Scientist: How does an antibody grip a site made mostly of loops, where exposed backbone and acidic side chains lie among small hydrophobic patches? That is the problem posed by this SH3 domain-containing protein from Alcaligenes.

The target, possibly one domain of the protein, is: MDYLVTAPHRSEYPAPLILEKGDLLVVGDRYQGPEKWDNWIYCSTSTHAGGWVPEQIIEHLPETHTGRAMEDYSAMEMNVDKGDLVQGDRLLNGWCWCLRAQDGAQGWVPISHLSPLPSTP

The starting antibody Fv is: VH: QVQLVQSGAEVKKPGASVKVSCKASGYDFIKNSMNWMRQAPGQGLEWMGWIQIRFLVATYADKFQGRVTFTLDTSISTAYMELSRLRSDDTAVYYCARFRYNGRSFDSYWGQGTLVTVSS VL: DVVMTQSPLSLPVTLGQPASISCRSSQSLVNKFGTTRLHWYLQKPGQSPQLLIYLVSYRDSGVPDRFSGSGSGTDFTLKISRVEAEDVGVYYCMQLSRKSVTFGQGTKLEIK

Modelled complex:
């Protein structure tokens, strides 16, 4: 689905948390902010200090605060400006994984900053 | 301040084993991995493998599989690399290193190196 | 496994002149999410390697802006706009993946 960006989003995380299926996680706290994003869990790995991970992809392990990635994942947040056109792929917990075809950028954008565009006939 | 301090130089005969230590300070040892590299005289860097410390999961490069073992003593924040069945072409400087991303950048810290000489 | 190939292997340069080092990987280093984990190191004589450039083009803290990195896919370049005496040593490209870490063979930079 195509979207128009209706508000800017900025995140300067050039080294985001990137997971492959089976990667071991230290499972931290749920997001605690005014938004309804409490299904995002802060996780870290032995090679990354951490990033937000959707709870849907975490397999919890028996040892406290441990988990495993159930699928490949990137915590990259896309820098967007009002008026940008992006292609949405996956909607999860109030965020959309988007692609900007113009420059190939990818990442999560808050759905509140996106307005759906009509499909071409 | 992040430091990785390695054990001293060793001289070994072919067929023996060597165990190099790497003591970490200035960061949360348990939350990190430890990488091991070596560098033969006049040659480039070669990765031997790494260990995910929190999970006690080691990954060994194919070339060293079956000859190298990574162990830990977390009470003293120390990692160990043991290489067995030594041969003359194992003569090298051995390094431990911490590689970790933090969202904005990449951290890379290396030990001072440990010379292991294998000679008859 | 990923093979990293550097050229040239020996690089004599006149002080104050530019230098360029190439690194080629045997397979694309861009993951499915668009991130490329390609880094550059300098190993000065008698020292452990030091990070110069991470993620293709970002300078590590304290690295002078005469150092720059570029490239994509399989082809990467480290450039030094004006070589200084302190730049002498061996330069390595490094890829870091889930399975392995791989270094190029090294490029020895010397002042001629």

Colleague: It needs to replace the hydrogen bonds that polar groups give up to leave water, while covering the nonpolar surface. All structures and binding effects here are computed, and confirming them would take experiments. Binder residues are marked heavy or light, and numbering runs sequentially along each chain.

Scientist: Each round is compared with the best design so far, the reference. What does heavy Asn102Ser/Gly103Asn do to the starting design?

Colleague: Predicted affinity rises, and the pair enters the reference. In CDR-H3, heavy Asn103 keeps the glycine's backbone hydrogen bond with target Ala15 and adds a side chain that rests against target Tyr13. Heavy Ser102 stays peripheral, like the asparagine before it, while heavy Arg100 loses its packing against target Ala49. Covering the tyrosine may explain the gain, but neither swap is tested alone.

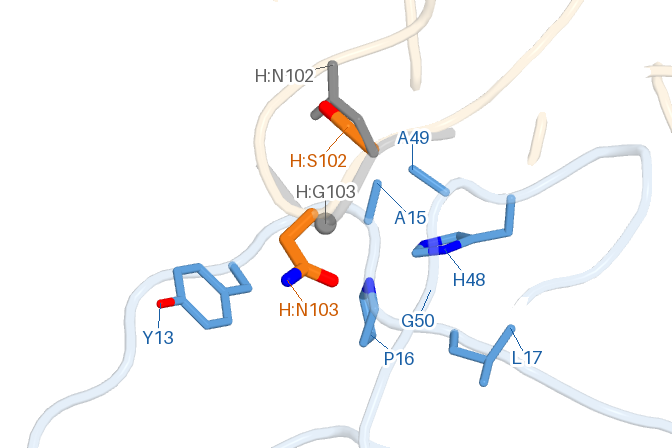
Heavy Asn102Ser/Gly103Asn, with old side chains in gray, new ones in orange, and target residues including Tyr13, Ala15 and His48 in blue. The close-ups each come from a single predicted structure, whose polar contacts are dashed; only those that persist from model to model count as bonds in the text.

Scientist: What about heavy Phe99Arg?

Colleague: It is strongly disfavored by the calculation. This CDR-H3 phenylalanine only grazes target Ser46 and Thr47, and the variant has no reliable modelled pose, so contacts explain little. The ring may support the binder's own loop in a way a charged side chain cannot.

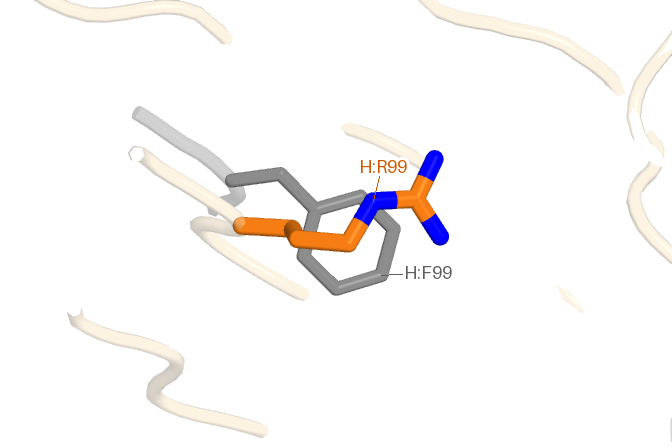
Heavy Phe99Arg, overlaid on the reference pose, with no target residue near enough to draw.

Scientist: How does heavy Ser33Leu/Arg100Asn fare?

Colleague: It underperforms in silico. In CDR-H1, heavy Leu33 preserves the serine's backbone bond and packing with target Ser46, and also reaches Thr47. In CDR-H3, heavy Asn100 still bonds to the backbone of target His48, but gives up the arginine's bond to Thr45 and its packing against Thr47 and His48. Heavy Phe55 also slips off target Val26. The lost packing could be the cost, though the two swaps cannot be separated.

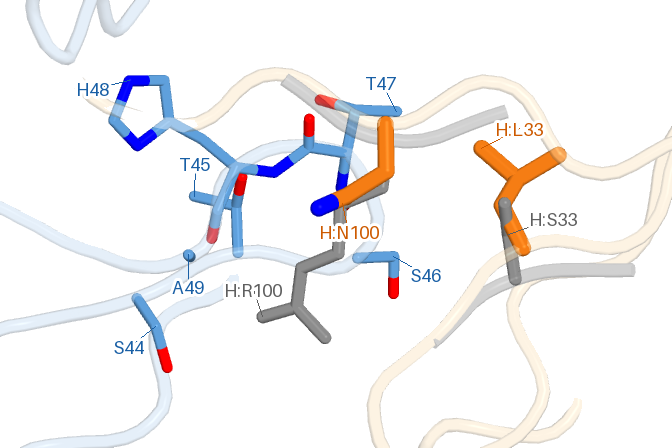
Heavy Ser33Leu/Arg100Asn beside the target stretch from Ser44 to Ala49.

Scientist: And light Leu55Lys, in CDR-L2?

Colleague: Predicted affinity is about level, so the leucine stays. It lies against target Pro14 and Ala15, whereas lysine keeps the Ala15 contact and hydrogen-bonds to the Pro14 backbone. Further bonds appear from heavy Asn103 to the backbone of target Gly50, and from light Arg98 to that of target Lys21. Such bonds may only repay the cost of removing water.

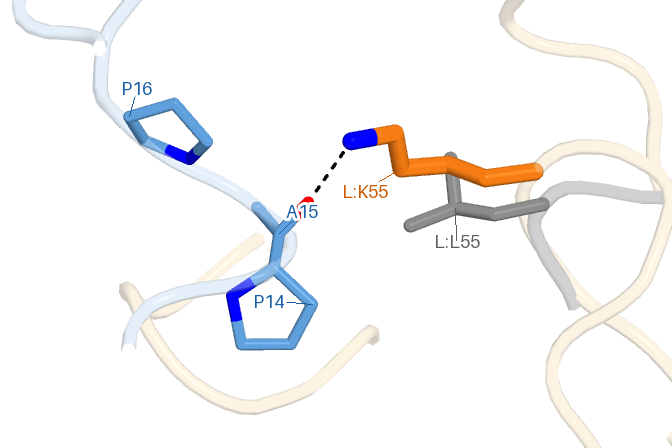
Light Leu55Lys with target Pro14, Ala15 and Pro16.

Scientist: What happens with heavy Tyr101Ile?

Colleague: The design is far less likely to bind, by the model. Isoleucine at this CDR-H3 position retains the backbone bonds with target Thr47 and Ala49 and the contact with His48, but no longer covers Ala15. Heavy Arg100 regains target Ala49 without rescuing the result. The tyrosine's length seems to matter, letting it bridge two target loops.

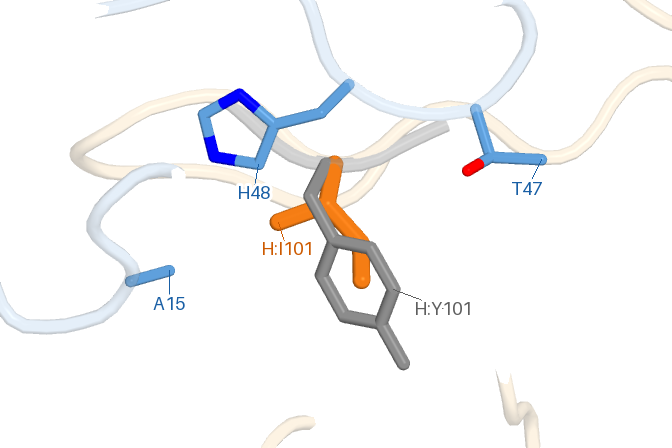
Heavy Tyr101Ile with target Ala15, Thr47 and His48.

Scientist: In CDR-H2, what does heavy Phe55Ile do?

Colleague: It is expected to hurt. The phenylalanine spreads over target Leu24, Leu25, Val26 and Thr66, a largely nonpolar strand surface, and isoleucine holds only Val26. Nearby contacts rearrange too. Heavy Arg54 moves onto target Val26, losing its salt bridge with Glu63 and its bond to the Thr64 backbone, while heavy Ser33 and Trp50 change how they meet target Ser46. A broad, flat ring probably fits this patch better than a branched chain.

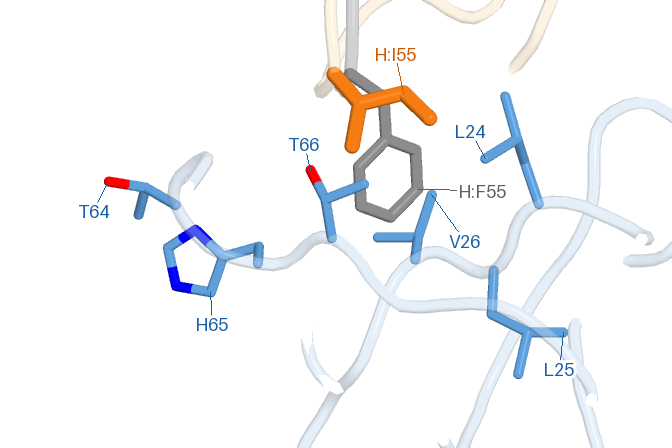
Heavy Phe55Ile near target Leu24, Leu25, Val26 and Thr66, with the old binder overlaid on the new pose.

Scientist: And heavy Phe55Val?

Colleague: Predicted affinity falls steeply. Valine retains only target Leu24. Heavy Arg54 again loses target Glu63, although it picks up Val26 and a hydrogen bond to Thr66. With the smaller replacement faring worse, coverage of this patch looks important.

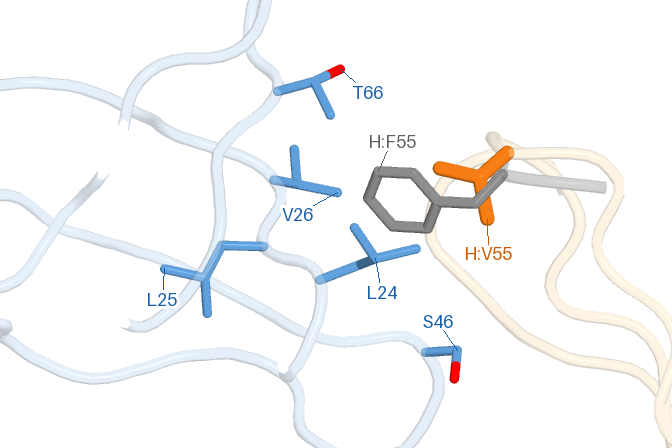
Heavy Phe55Val with target Leu24, Leu25, Val26, Ser46 and Thr66.

Scientist: What is the result for heavy Phe99Gly?

Colleague: It underperforms badly in silico, and the model cannot place the variant with confidence. The ring's slight contact with target So46 seems too little to account for that. Since both removing the side chain and making it charged are costly, I infer a structural role within the binder.

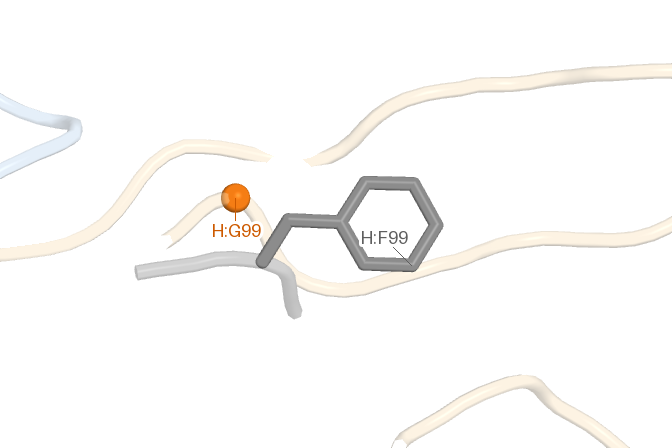
Heavy Phe99Gly, with no target residue within drawing range.

Scientist: How about heavy Arg100Leu?

Colleague: This swap is favored by the calculation and joins the reference. Leucine gives up the arginine's hydrogen bonds to the backbone of target Thr45 and His48, but keeps the packing against Thr47 and His48 and extends it to Ala49. Nonpolar fit may be worth more here than bonds that require partly burying a charge. That agrees with the earlier asparagine variant, which keeps a bond and loses the packing, though it carries a second swap.

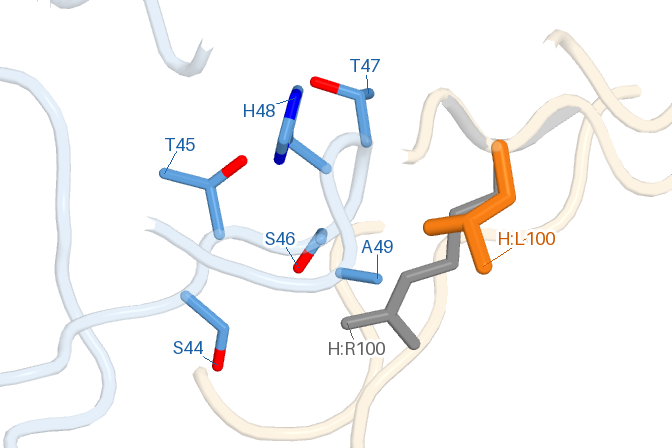
Heavy Arg100Leu alongside target residues Ser44 through Ala49.

Scientist: What does heavy Lys31Arg change?

Colleague: The calculation is essentially indifferent, and lysine remains. This CDR-H1 residue skims target Thr45 and Ser46. Arginine also comes near Val26 and Ser44 of the target without settling against either, as one might expect at the rim of an interface.

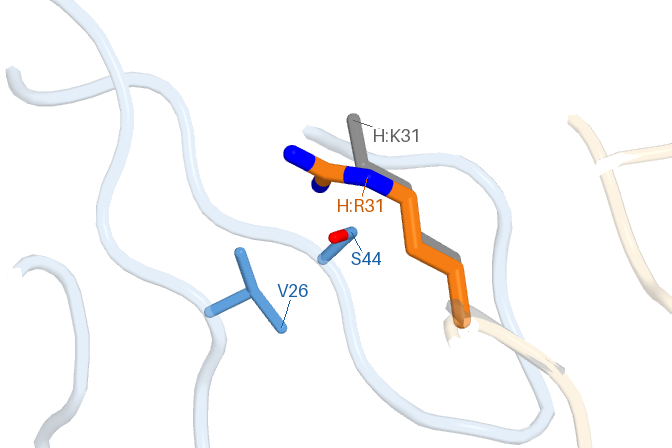
Heavy Lys31Arg with target Val26 and Ser44.

Scientist: And heavy Arg54Leu/Arg104Tyr?

Colleague: It roughly ties the reference in silico and is not carried forward. Heavy Leu54 loses the salt bridge to target Glu63 and the bond to the Thr64 backbone. In CDR-H3, heavy Tyr104 loses the bond to the backbone of target Glu12 and the packing against Tyr13. Both new residues merely brush the target, and heavy Phe55 loses target Val26. The contacts do not explain the tie, though exposed polar interactions often bring little net benefit.

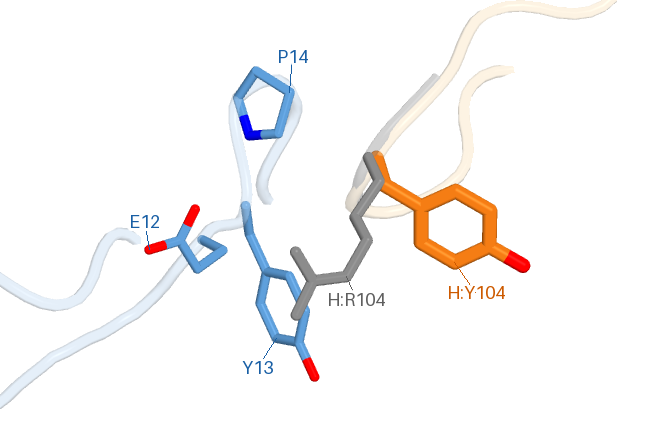
Heavy Arg104Tyr with target Glu12, Tyr13 and Pro14.

Scientist: What comes of heavy Tyr101Asn/Ser105Arg?

Colleague: It is expected to hurt greatly. In the reference, heavy Tyr101 spans target Ala15 and His48, while heavy Ser105, also in CDR-H3, hardly reaches Ala15. No dependable pose emerges for the variant, so its contacts are unknown. Losing the ring is a plausible cause, given the isoleucine result, but the added arginine may contribute.

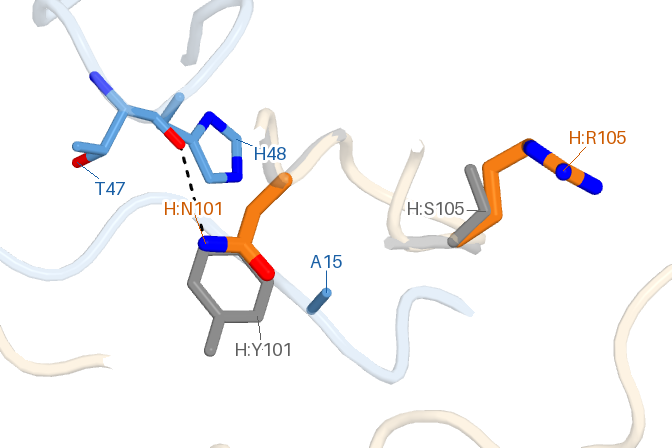
Heavy Tyr101Asn/Ser105Arg with target Ala15, Thr47 and His48.

Scientist: How does the round with heavy Lys31His/Ile53Leu go?

Colleague: Predicted affinity hardly moves, and the reference stands. Heavy His31 stays loosely near target Thr45 and Ser46, and now Val26. In CDR-H2, heavy Ile53 has only a glancing contact with target Ser46, and leucine has no consistent partner. Neither position appears to carry much of the interface.

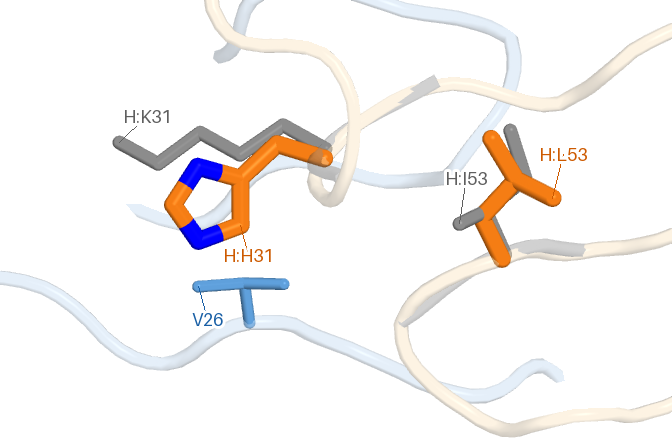
Heavy Lys31His/Ile53Leu with target Val26.

Scientist: What about light Arg98Asn, in CDR-L3?

Colleague: It outperforms the reference in silico and is kept. Arginine forms salt bridges with target Glu20 and Asp23. Asparagine still lies against Glu20, and hydrogen-bonds to Asp23 and to the backbone of target Ile18. Light Arg37 in CDR-L1 now joins in, bonding to the backbone of target Pro16 and leaning on Ile18. The shorter side chain may let the light chain seat more closely along this loop, outweighing the lost charge pairing.

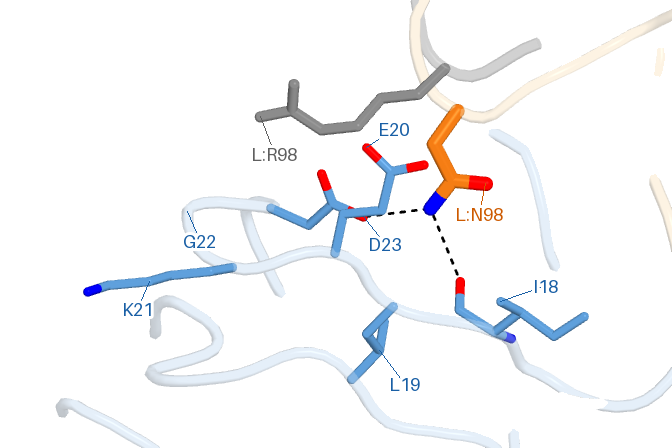
Light Arg98Asn beside the target segment from Ile18 to Asp23.

Scientist: What does heavy Gln52Ile do?

Colleague: Predicted affinity drops sharply. Both side chains at this CDR-H2 position sit against target Ser46, so the contacts offer no explanation. Isoleucine's branching or lack of a polar group may be a poor match, but that is conjecture.

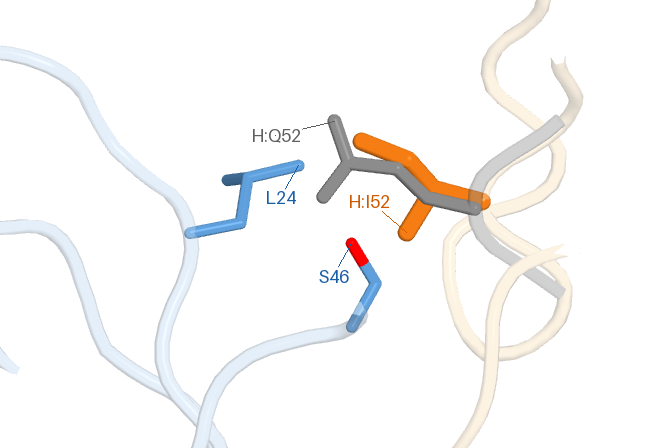
Heavy Gln52Ile with target Leu24 and Ser46.

Scientist: And heavy Tyr101His?

Colleague: It is less likely to bind, by the model. Histidine keeps the backbone bonds with target Thr47 and Ala49 and the contact with His48, but loses Ala15, just as isoleucine does. The milder penalty suggests that a smaller aromatic ring is a partial substitute, although the two rounds have different references.

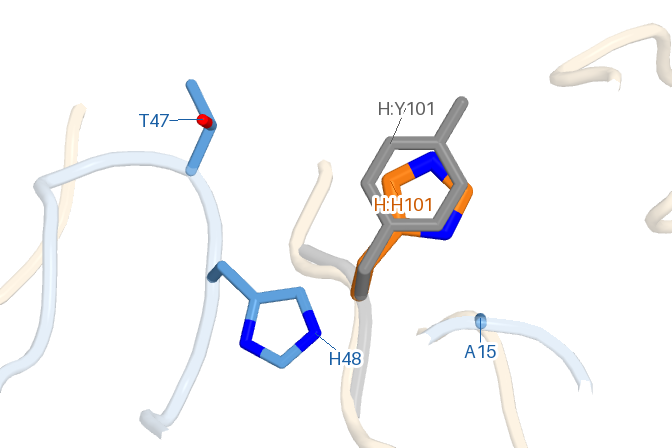
Heavy Tyr101His with target Ala15, Thr47 and His48.

Scientist: Which design comes out best overall?

Colleague: The one carrying heavy Arg100Leu/Asn102Ser/Gly103Asn and light Arg98Asn. The calculation favors it far above the start, and its interface is predicted with confidence.

Its sequence is: VH: QVQLVQSGAEVKKPGASVKVSCKASGYDFIKNSMNWMRQAPGQGLEWMGWIQIRFLVATYADKFQGRVTFTLDTSISTAYMELSRLRSDDTAVYYCARFLYSNRSFDSYWGQGTLVTVSS VL: DVVMTQSPLSLPVTLGQPASISCRSSQSLVNKFGTTRLHWYLQKPGQSPQLLIYLVSYRDSGVPDRFSGSGSGTDFTLKISRVEAEDVGVYYCMQLSNKSVTFGQGTKLEIK

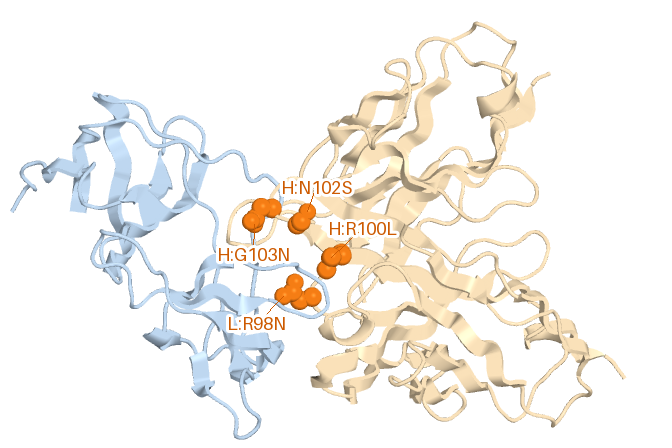
The whole final complex, with the target in pale blue, the binder in pale orange, and side chains that differ from the start as orange spheres.

Scientist: So what does this target want from a binder?

Colleague: The predictions favor backbone pairing with the target loop from Ser46 to Ala49, supplied by heavy Ser33 and Tyr101, with nonpolar cover from heavy Trp50 and Leu100. They prefer large aromatics in two places: tyrosine at heavy 101, bridging target Ala15 and His48, and phenylalanine at heavy 55, over the strand patch around target Val26. Heavy Ser102 and Asn103 are favored as a pair, with the latter reaching target Tyr13.

Beside target Glu20 and Asp23, the model prefers a short, neutral hydrogen-bonding residue at light 98 to arginine. Light Lys32 and Phe33 engage the region around target Asp72, though no swap tests their worth. The changes tried at heavy 31, 53, 54 and 104 and light 55 make little net difference.

The predictions argue against shrinking the two aromatics, putting isoleucine in place of heavy Gln52, or treating heavy Phe99 as dispensable because it scarcely meets the target.